Designing a minibinder against the flagellar secretion chaperone FliS

The starting design is a three-helix minibinder of 67 residues, modelled against FliS from an unclassified Acidobacteriota bacterium. It lays all three helices on a largely helical surface of the target. Every structure and change in binding described here is a computational prediction, not an experimental observation.

Target sequence: MMYKRSNTYQEIAVQTSSPTKLVVMLYEGTILFLQQSISAIESNDLDRKRQAVDRAVAVIQHLQSTLDMNRGGEVAAELDKLYSYIHSKILEGSTQLQIAPLEEAIKLLTVLLSGWEEAAKGKNNTRFQRLCSPGRLPNTGRFRLHV

Starting design: MSDEEFFRKFAELLRAFIEQALAEEEEEKGGKKAGRSRLLEAAERYRSLVSAHPEFLRAFIEYFIRL

Binder helix 1 runs along the target from V75 to Y85, with binder R15 forming salt bridges to target E74 and E78. Helix 2 covers the target between K107 and G115. Helix 3 and the tail after it reach from target W116 and A119 across to P19 and the loop around D68. Substitutions are always in the binder, and each variant is compared with the parent sequence, the best design up to that point.

Variant 1. I18L and S51K are made together. Binder I18, in helix 1, rests against target K81, L82 and Y85, while S51, in helix 2, only grazes target E118. The variant is a better predicted binder and becomes the parent sequence. L18 keeps the contact with Y85, and K51 lies against E118. Leucine suits a helix better than isoleucine does, and lysine complements a nearby acid, so either could be responsible.

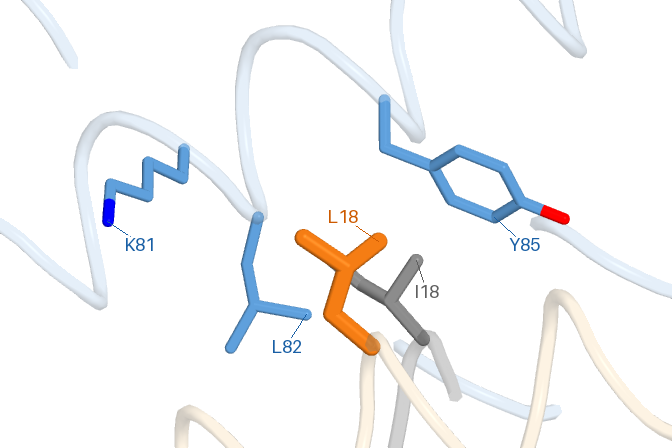
I18L beside target K81, L82 and Y85, with the old side chain in gray, the new one in orange and target residues in blue. These views use one predicted model apiece and draw its polar contacts as dashes; only those that persist from model to model count as bonds in the text.

Variant 2. L14G removes a helix 1 side chain that sits against target E78, L79 and L82. Predicted binding is greatly reduced, and the model cannot place the binder with confidence. Glycine probably leaves this hydrophobic patch unfilled and also loosens the helix. The parent sequence stays.

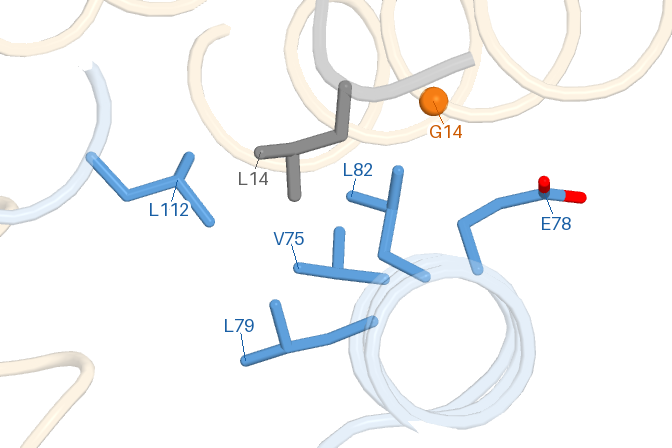
L14G with target V75, E78, L79, L82 and L112.

Variant 3. A21P changes a helix 1 alanine touching target Y85, and F60H changes a helix 3 ring lying on target G72, V75 and A76. The pair is predicted to be severely damaging and is dropped. No reliable binding arrangement emerges. Proline interrupts a helix's hydrogen bonding, and histidine brings polar atoms to a nonpolar surface, so both are plausible causes.

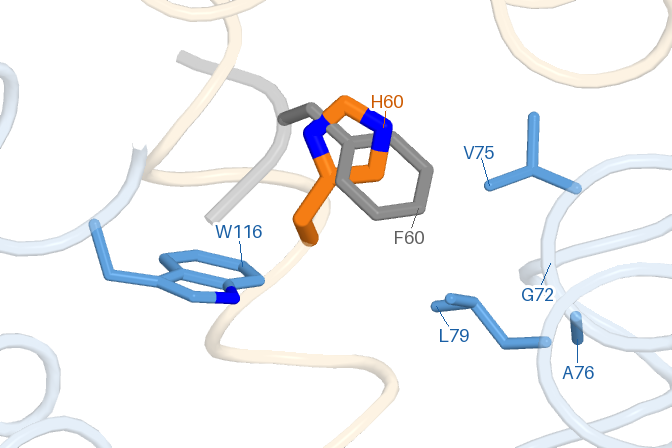
F60H with target G72, V75, A76, L79 and W116.

Variant 4. F10L replaces a helix 1 phenylalanine that contacts target V75 and W116. This is predicted to strengthen binding, and L10 joins the parent sequence. The leucine keeps V75 but no longer reaches W116, and binder R58 gains a hydrogen bond to the backbone of target K123. A smaller hydrophobic group may let the helices settle more comfortably, although the contacts do not establish this.

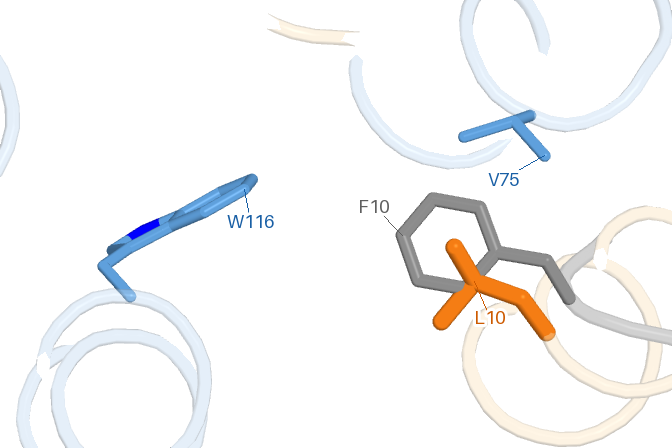
F10L with target V75 and W116.

Variant 5. This variant combines A11F, Y46R, Y63E and L67W. Binder A11 touches target E74 and V75, and Y46 covers target V111, L112 and G115 while hydrogen bonding to the L112 backbone. Binder Y63 contacts target C132, and the binder's last residue, L67, sits among target P19, L22, V23 and T66. The result is a far poorer predicted binder, with no dependable placement, and is discarded. Bulky rings may crowd positions 11 and 67, and charges may be unwelcome in place of the tyrosines, but these effects cannot be separated.

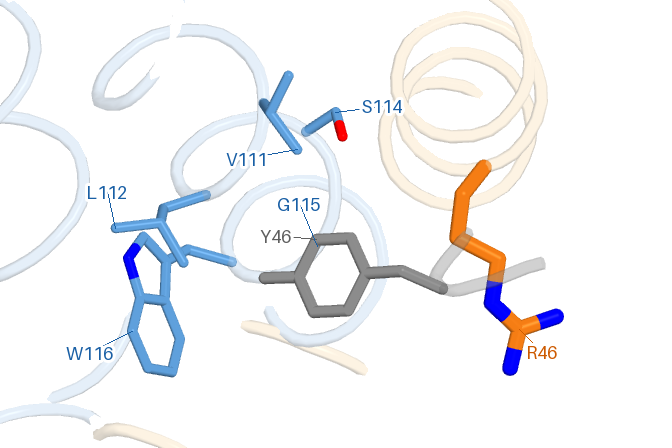
Y46R, laid onto the parent's pose, with target V111, L112, S114, G115 and W116.

Variant 6. D3E, E4Q and F56A alter binder residues with no consistent target contact in the parent, and A59I alters one touching target F128. The variant is predicted to bind more weakly and is not kept. None of the new residues holds a steady contact, and binder F7 loses target V75, among other shifts. Removing the F56 ring might disturb the binder's own packing, though no substitution is tested alone.

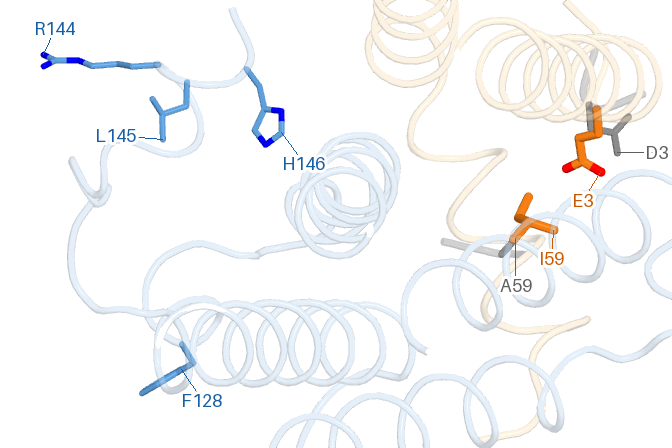
D3E and A59I with target F128, R144, L145 and H146.

Variant 7. Y46S is paired with L57I. Binder Y46 lies over target V111, L112 and G115, and L57, in helix 3, meets target W116 and A119. Together they are predicted to weaken binding sharply, so neither is retained. The model finds no convincing complex. Serine cannot cover the surface a tyrosine does, and isoleucine branches closer to the backbone than leucine, so either may spoil the fit around target G115 and W116.

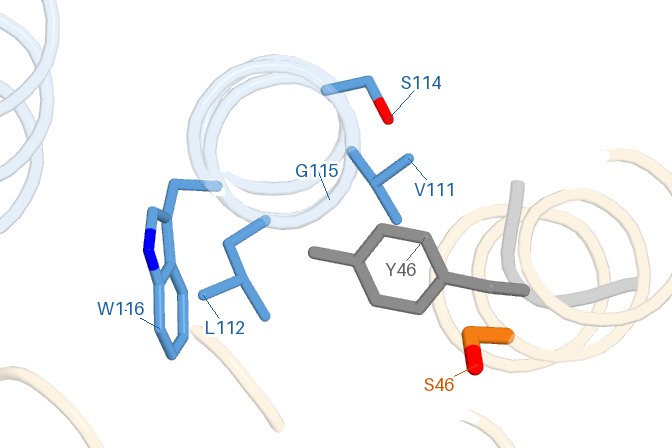
Y46S with target V111, L112, S114, G115 and W116.

Variant 8. The substitutions are L14R, L18F, R58Y and F64Y. Binder L14 contacts target V75, E78, L79 and L82, and L18 contacts target L82 and Y85. Binder R58 hydrogen bonds to the backbone of target A119 and K123, and F64 rests on target D68, R71 and G72. Predicted binding falls steeply and the set is rejected. The binder's position becomes uncertain. A charge at the largely hydrophobic site of binder residue 14 is a likely contributor, though the other changes may add to it.

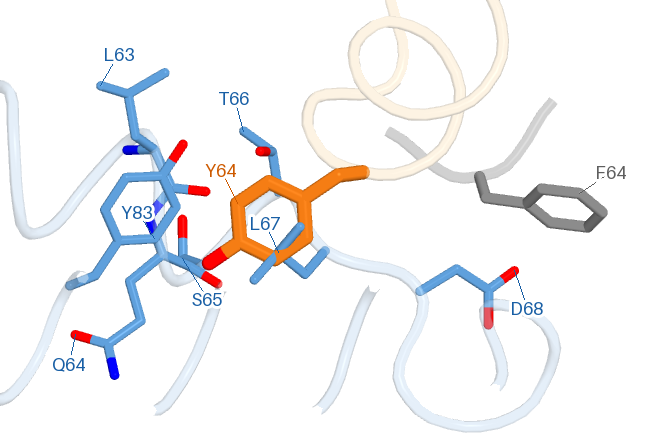
F64Y, laid onto the parent's pose, with target L63, Q64, S65, T66, L67, D68 and Y83.

Variant 9. F64Y is now made alone. Besides resting on target D68, R71 and G72, binder F64 makes a backbone-to-backbone hydrogen bond with D68. Predicted binding is essentially unchanged, and the parent keeps F64. Tyrosine preserves these interactions and also touches target L145. There seems to be room for the hydroxyl, so this substitution alone does not explain variant 8.

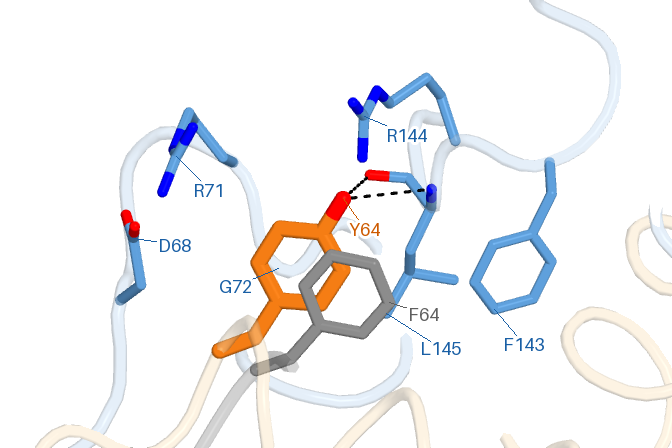
F64Y with target D68, R71, G72, F143, R144 and L145.

Variant 10. R58M replaces the helix 3 arginine that touches target A119 and G122 and hydrogen bonds to the backbone of A119 and K123. It is predicted to be tolerated, without displacing the parent. Methionine gives up the hydrogen bonds and lies against target A119 and F128. Either those bonds contribute little or the nonpolar contact makes up for them.

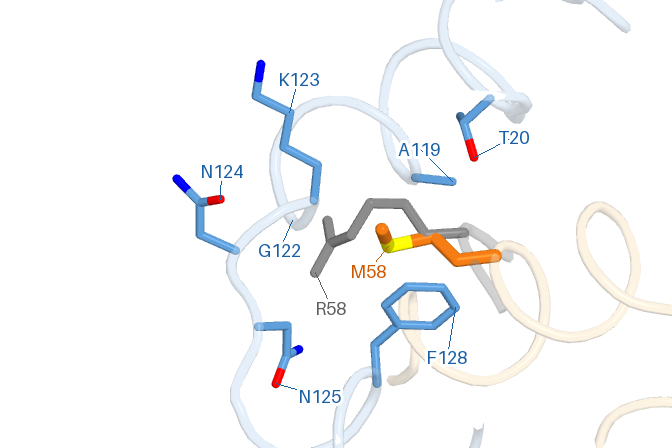
R58M with target T20, A119, G122, K123, N124, N125 and F128.

Variant 11. F7Y changes a helix 1 ring in contact with target V75 and F143, and G35S changes a helix 2 residue with no regular partner on the target. Predicted binding stays about level, and the parent stands. Y7 holds V75 but loses F143, while S35 stays clear of the target. The retained ring probably does most of what the phenylalanine does.

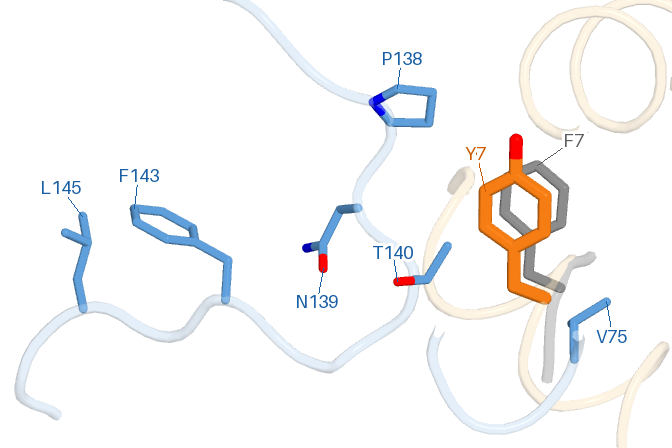
F7Y with target V75, P138, N139, T140, F143 and L145.

Variant 12. E25S shortens a helix 1 glutamate that hydrogen bonds to target Y85 and forms a salt bridge with target K89, but also lies near the like-charged target E92. The variant is predicted to bind about as tightly as the parent and is not adopted. Serine hydrogen bonds to K89. Losing the attraction and the repulsion together may roughly cancel out.

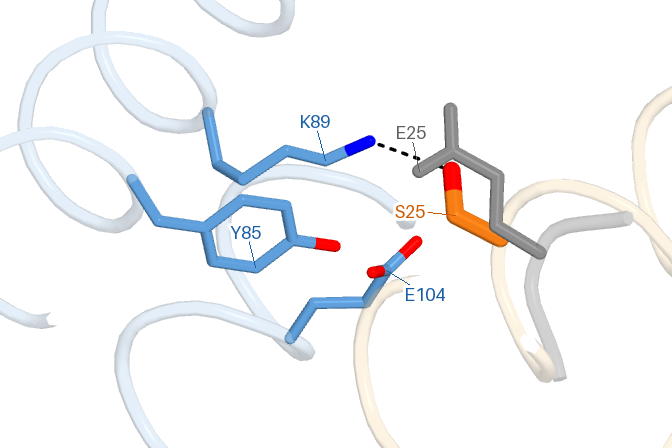
E25S with target Y85, K89 and E104.

Variant 13. Y46F, R58E, I65A and L67V come together. Binder Y46 and R58 hydrogen bond to the target backbone, at L112 and at A119 and K123 respectively. In the tail, I65 brushes target T66 and L67, and binder L67 sits among target P19, L22, V23 and T66. The combination is predicted to be highly damaging and is set aside. F46 touches target L112, G115 and W116 without the hydrogen bond, and E58 contacts only target F128. A65 still makes only light contact, while V67 keeps the leucine's partners and adds target L26. The missing hydroxyl at 46 is a reasonable suspect, as is the charge reversal at 58, but neither is isolated.

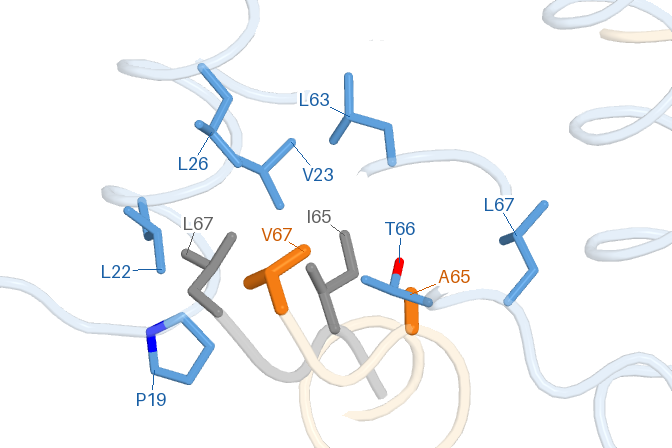
L67V and I65A with target P19, L22, V23, L26, L63, T66 and L67.

Variant 14. L14F, E55Q, L57N and R66I are introduced. Binder L14 fills the patch at target V75, E78, L79 and L82, E55 skims target F128, L57 meets target W116 and A119, and R66 pairs its backbone with that of target T66. This is a much poorer predicted binder, and the parent is retained. F14 extends to target L112 and W116, N57 adds a hydrogen bond to the backbone of target G115, and I66 keeps the backbone pairing. Q55 has no lasting contact, and binder R58 loses its hold on target G122 and K123. Added contacts need not mean a better fit: the ring may be too large, or asparagine too polar beside W116.

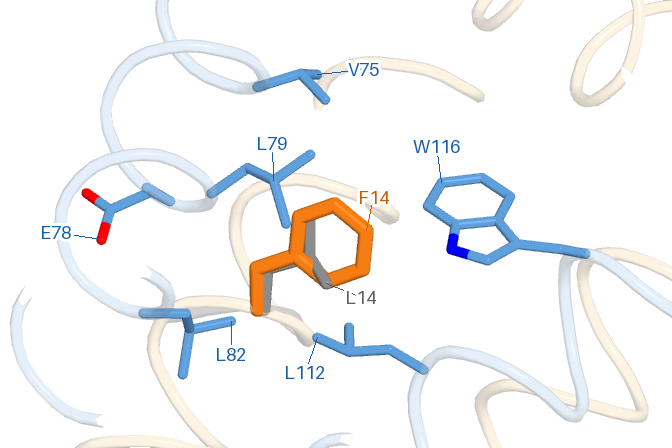
L14F with target V75, E78, L79, L82, L112 and W116.

Variant 15. E12S and L22M both lie in helix 1, where E12 has no steady target partner and L22 touches target Y85. Predicted binding barely moves, and neither is carried forward. S12 stays off the target, M22 keeps Y85, and binder R47 gains a hydrogen bond to target S114. Methionine appears to be an adequate stand-in for leucine here.

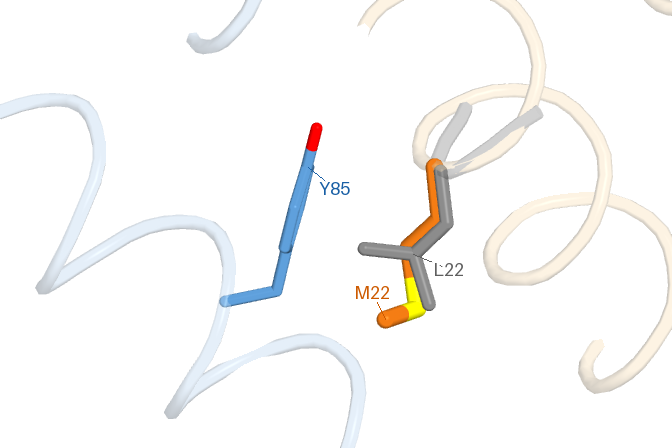
L22M with target Y85.

Variant 16. L22M is made by itself, again replacing the leucine against target Y85. It is predicted to be neutral, leaving the parent in place. M22 preserves the contact, and binder R58 loses its hydrogen bond to target K123. This suggests that the previous result does not conceal a gain offset by a loss.

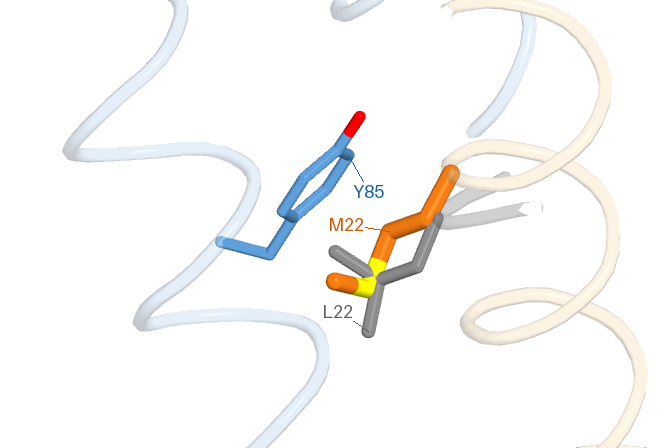
L22M, made alone, with target Y85.

Variant 17. A11G, E25S, R47L and I61A span all three helices. Binder A11 touches target E74 and V75, E25 pairs with target Y85 and K89, R47 lies on target S114, and I61 contacts target P19, T20 and W116. Predicted binding is improved, and all four enter the parent sequence. G11 only skims the target, S25 hydrogen bonds to K89, L47 stays on S114, and A61 keeps P19 and T20 but releases W116. Binder F17, L57 and I65 gain target L108, G115 and V23 respectively. Smaller side chains may allow closer seating. E25S alone is neutral, which points toward the other three or the combination.

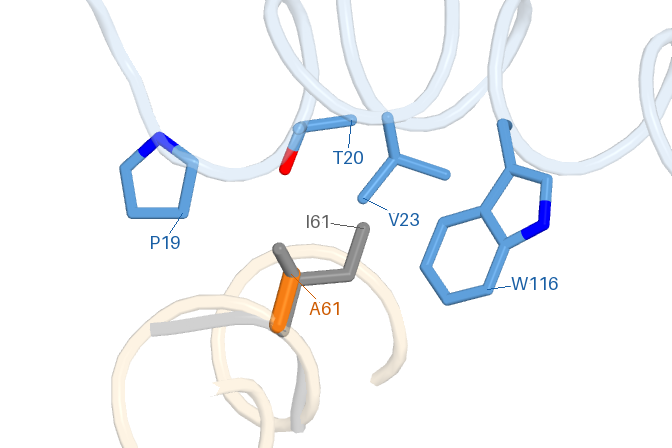
I61A with target P19, T20, V23 and W116.

Variant 18. F64Y is made in the new parent, where F64 still rests on target D68, R71 and G72. Predicted binding is effectively unchanged, so F64 remains. Tyrosine keeps the same partners and the backbone hydrogen bond to D68, and its hydroxyl seems to add nothing.

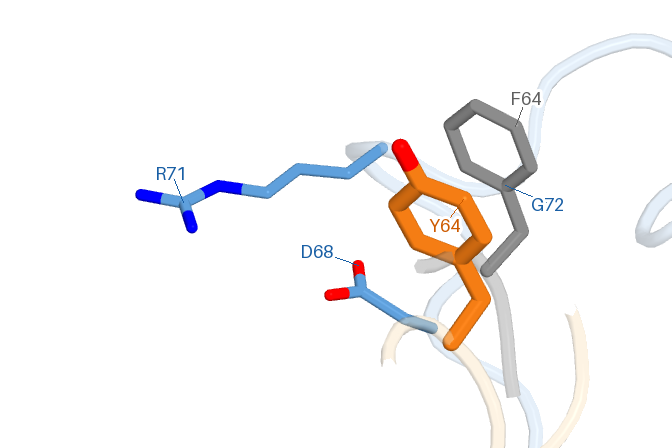
F64Y with target D68, R71 and G72.

Variant 19. L22K, R36D, F64G and R66N are combined. Binder L22 touches target Y85, R36 has no steady contact, F64 lies on the loop at target D68, and R66 forms a salt bridge with D68. The set is predicted to be tolerated but offers no clear gain and is not kept. K22 still touches Y85, D36 stays off the target, and N66 hydrogen bonds to D68. G64 loses the ring's contacts, yet the backbone hydrogen bonds from positions 64 and 66 to target D68 and T66 survive. This stretch may depend more on its backbone than on its side chains.

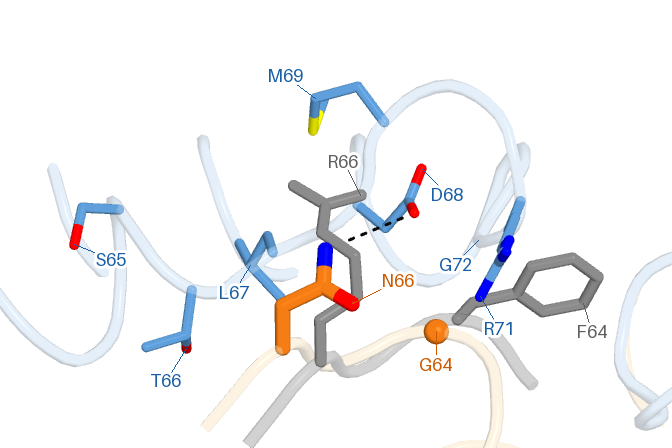
F64G and R66N with target S65, T66, L67, D68, M69, R71 and G72.

The best design overall is variant 17, which carries F10L, A11G, I18L, E25S, R47L, S51K and I61A. It is predicted to bind far more tightly than the starting design, and its interface is modelled with confidence.

Final design: MSDEEFFRKLGELLRAFLEQALAESEEEKGGKKAGRSRLLEAAERYLSLVKAHPEFLRAFAEYFIRL

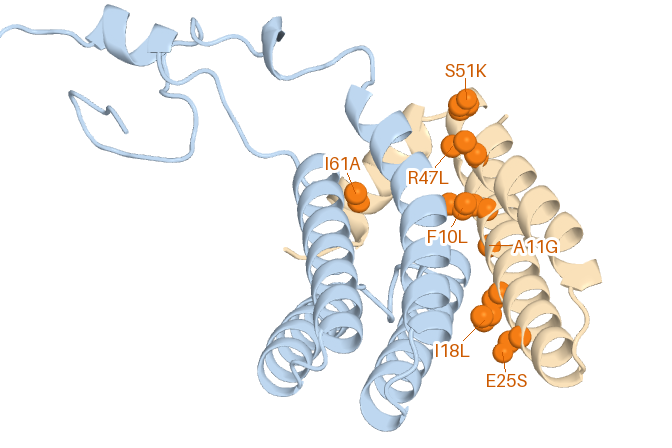
The final complex, with the target in pale blue, the binder in pale orange and side chains that differ from the start as orange spheres.

The predictions favor well-fitted hydrophobic side chains along the target's helices. The clearest cases are leucine at binder position 14, against target L79 and L82, and leucine over phenylalanine at 10, against target V75. They also favor keeping binder Y46, with its hydrogen bond to target L112, along with L57 against target W116, F60 over target V75 and A76, and L67 near target P19. Every variant altering these four is a much poorer predicted binder, though always with other substitutions present. Binder F17 and L18 extend the hydrophobic face, and R15 and K51 meet target acids. Small residues at 11 and 61 and leucine at 47 are favored as a group.

Binder positions 22, 25, 58, 64 and 66 accept the alternatives seen in the neutral variants, with the backbone bonds to target T66 and D68 preserved throughout. The predictions argue against glycine at 14 and, less directly, against charge or extra bulk there, proline within helix 1, and polar replacements for the hydrophobic residues at 57 and 60.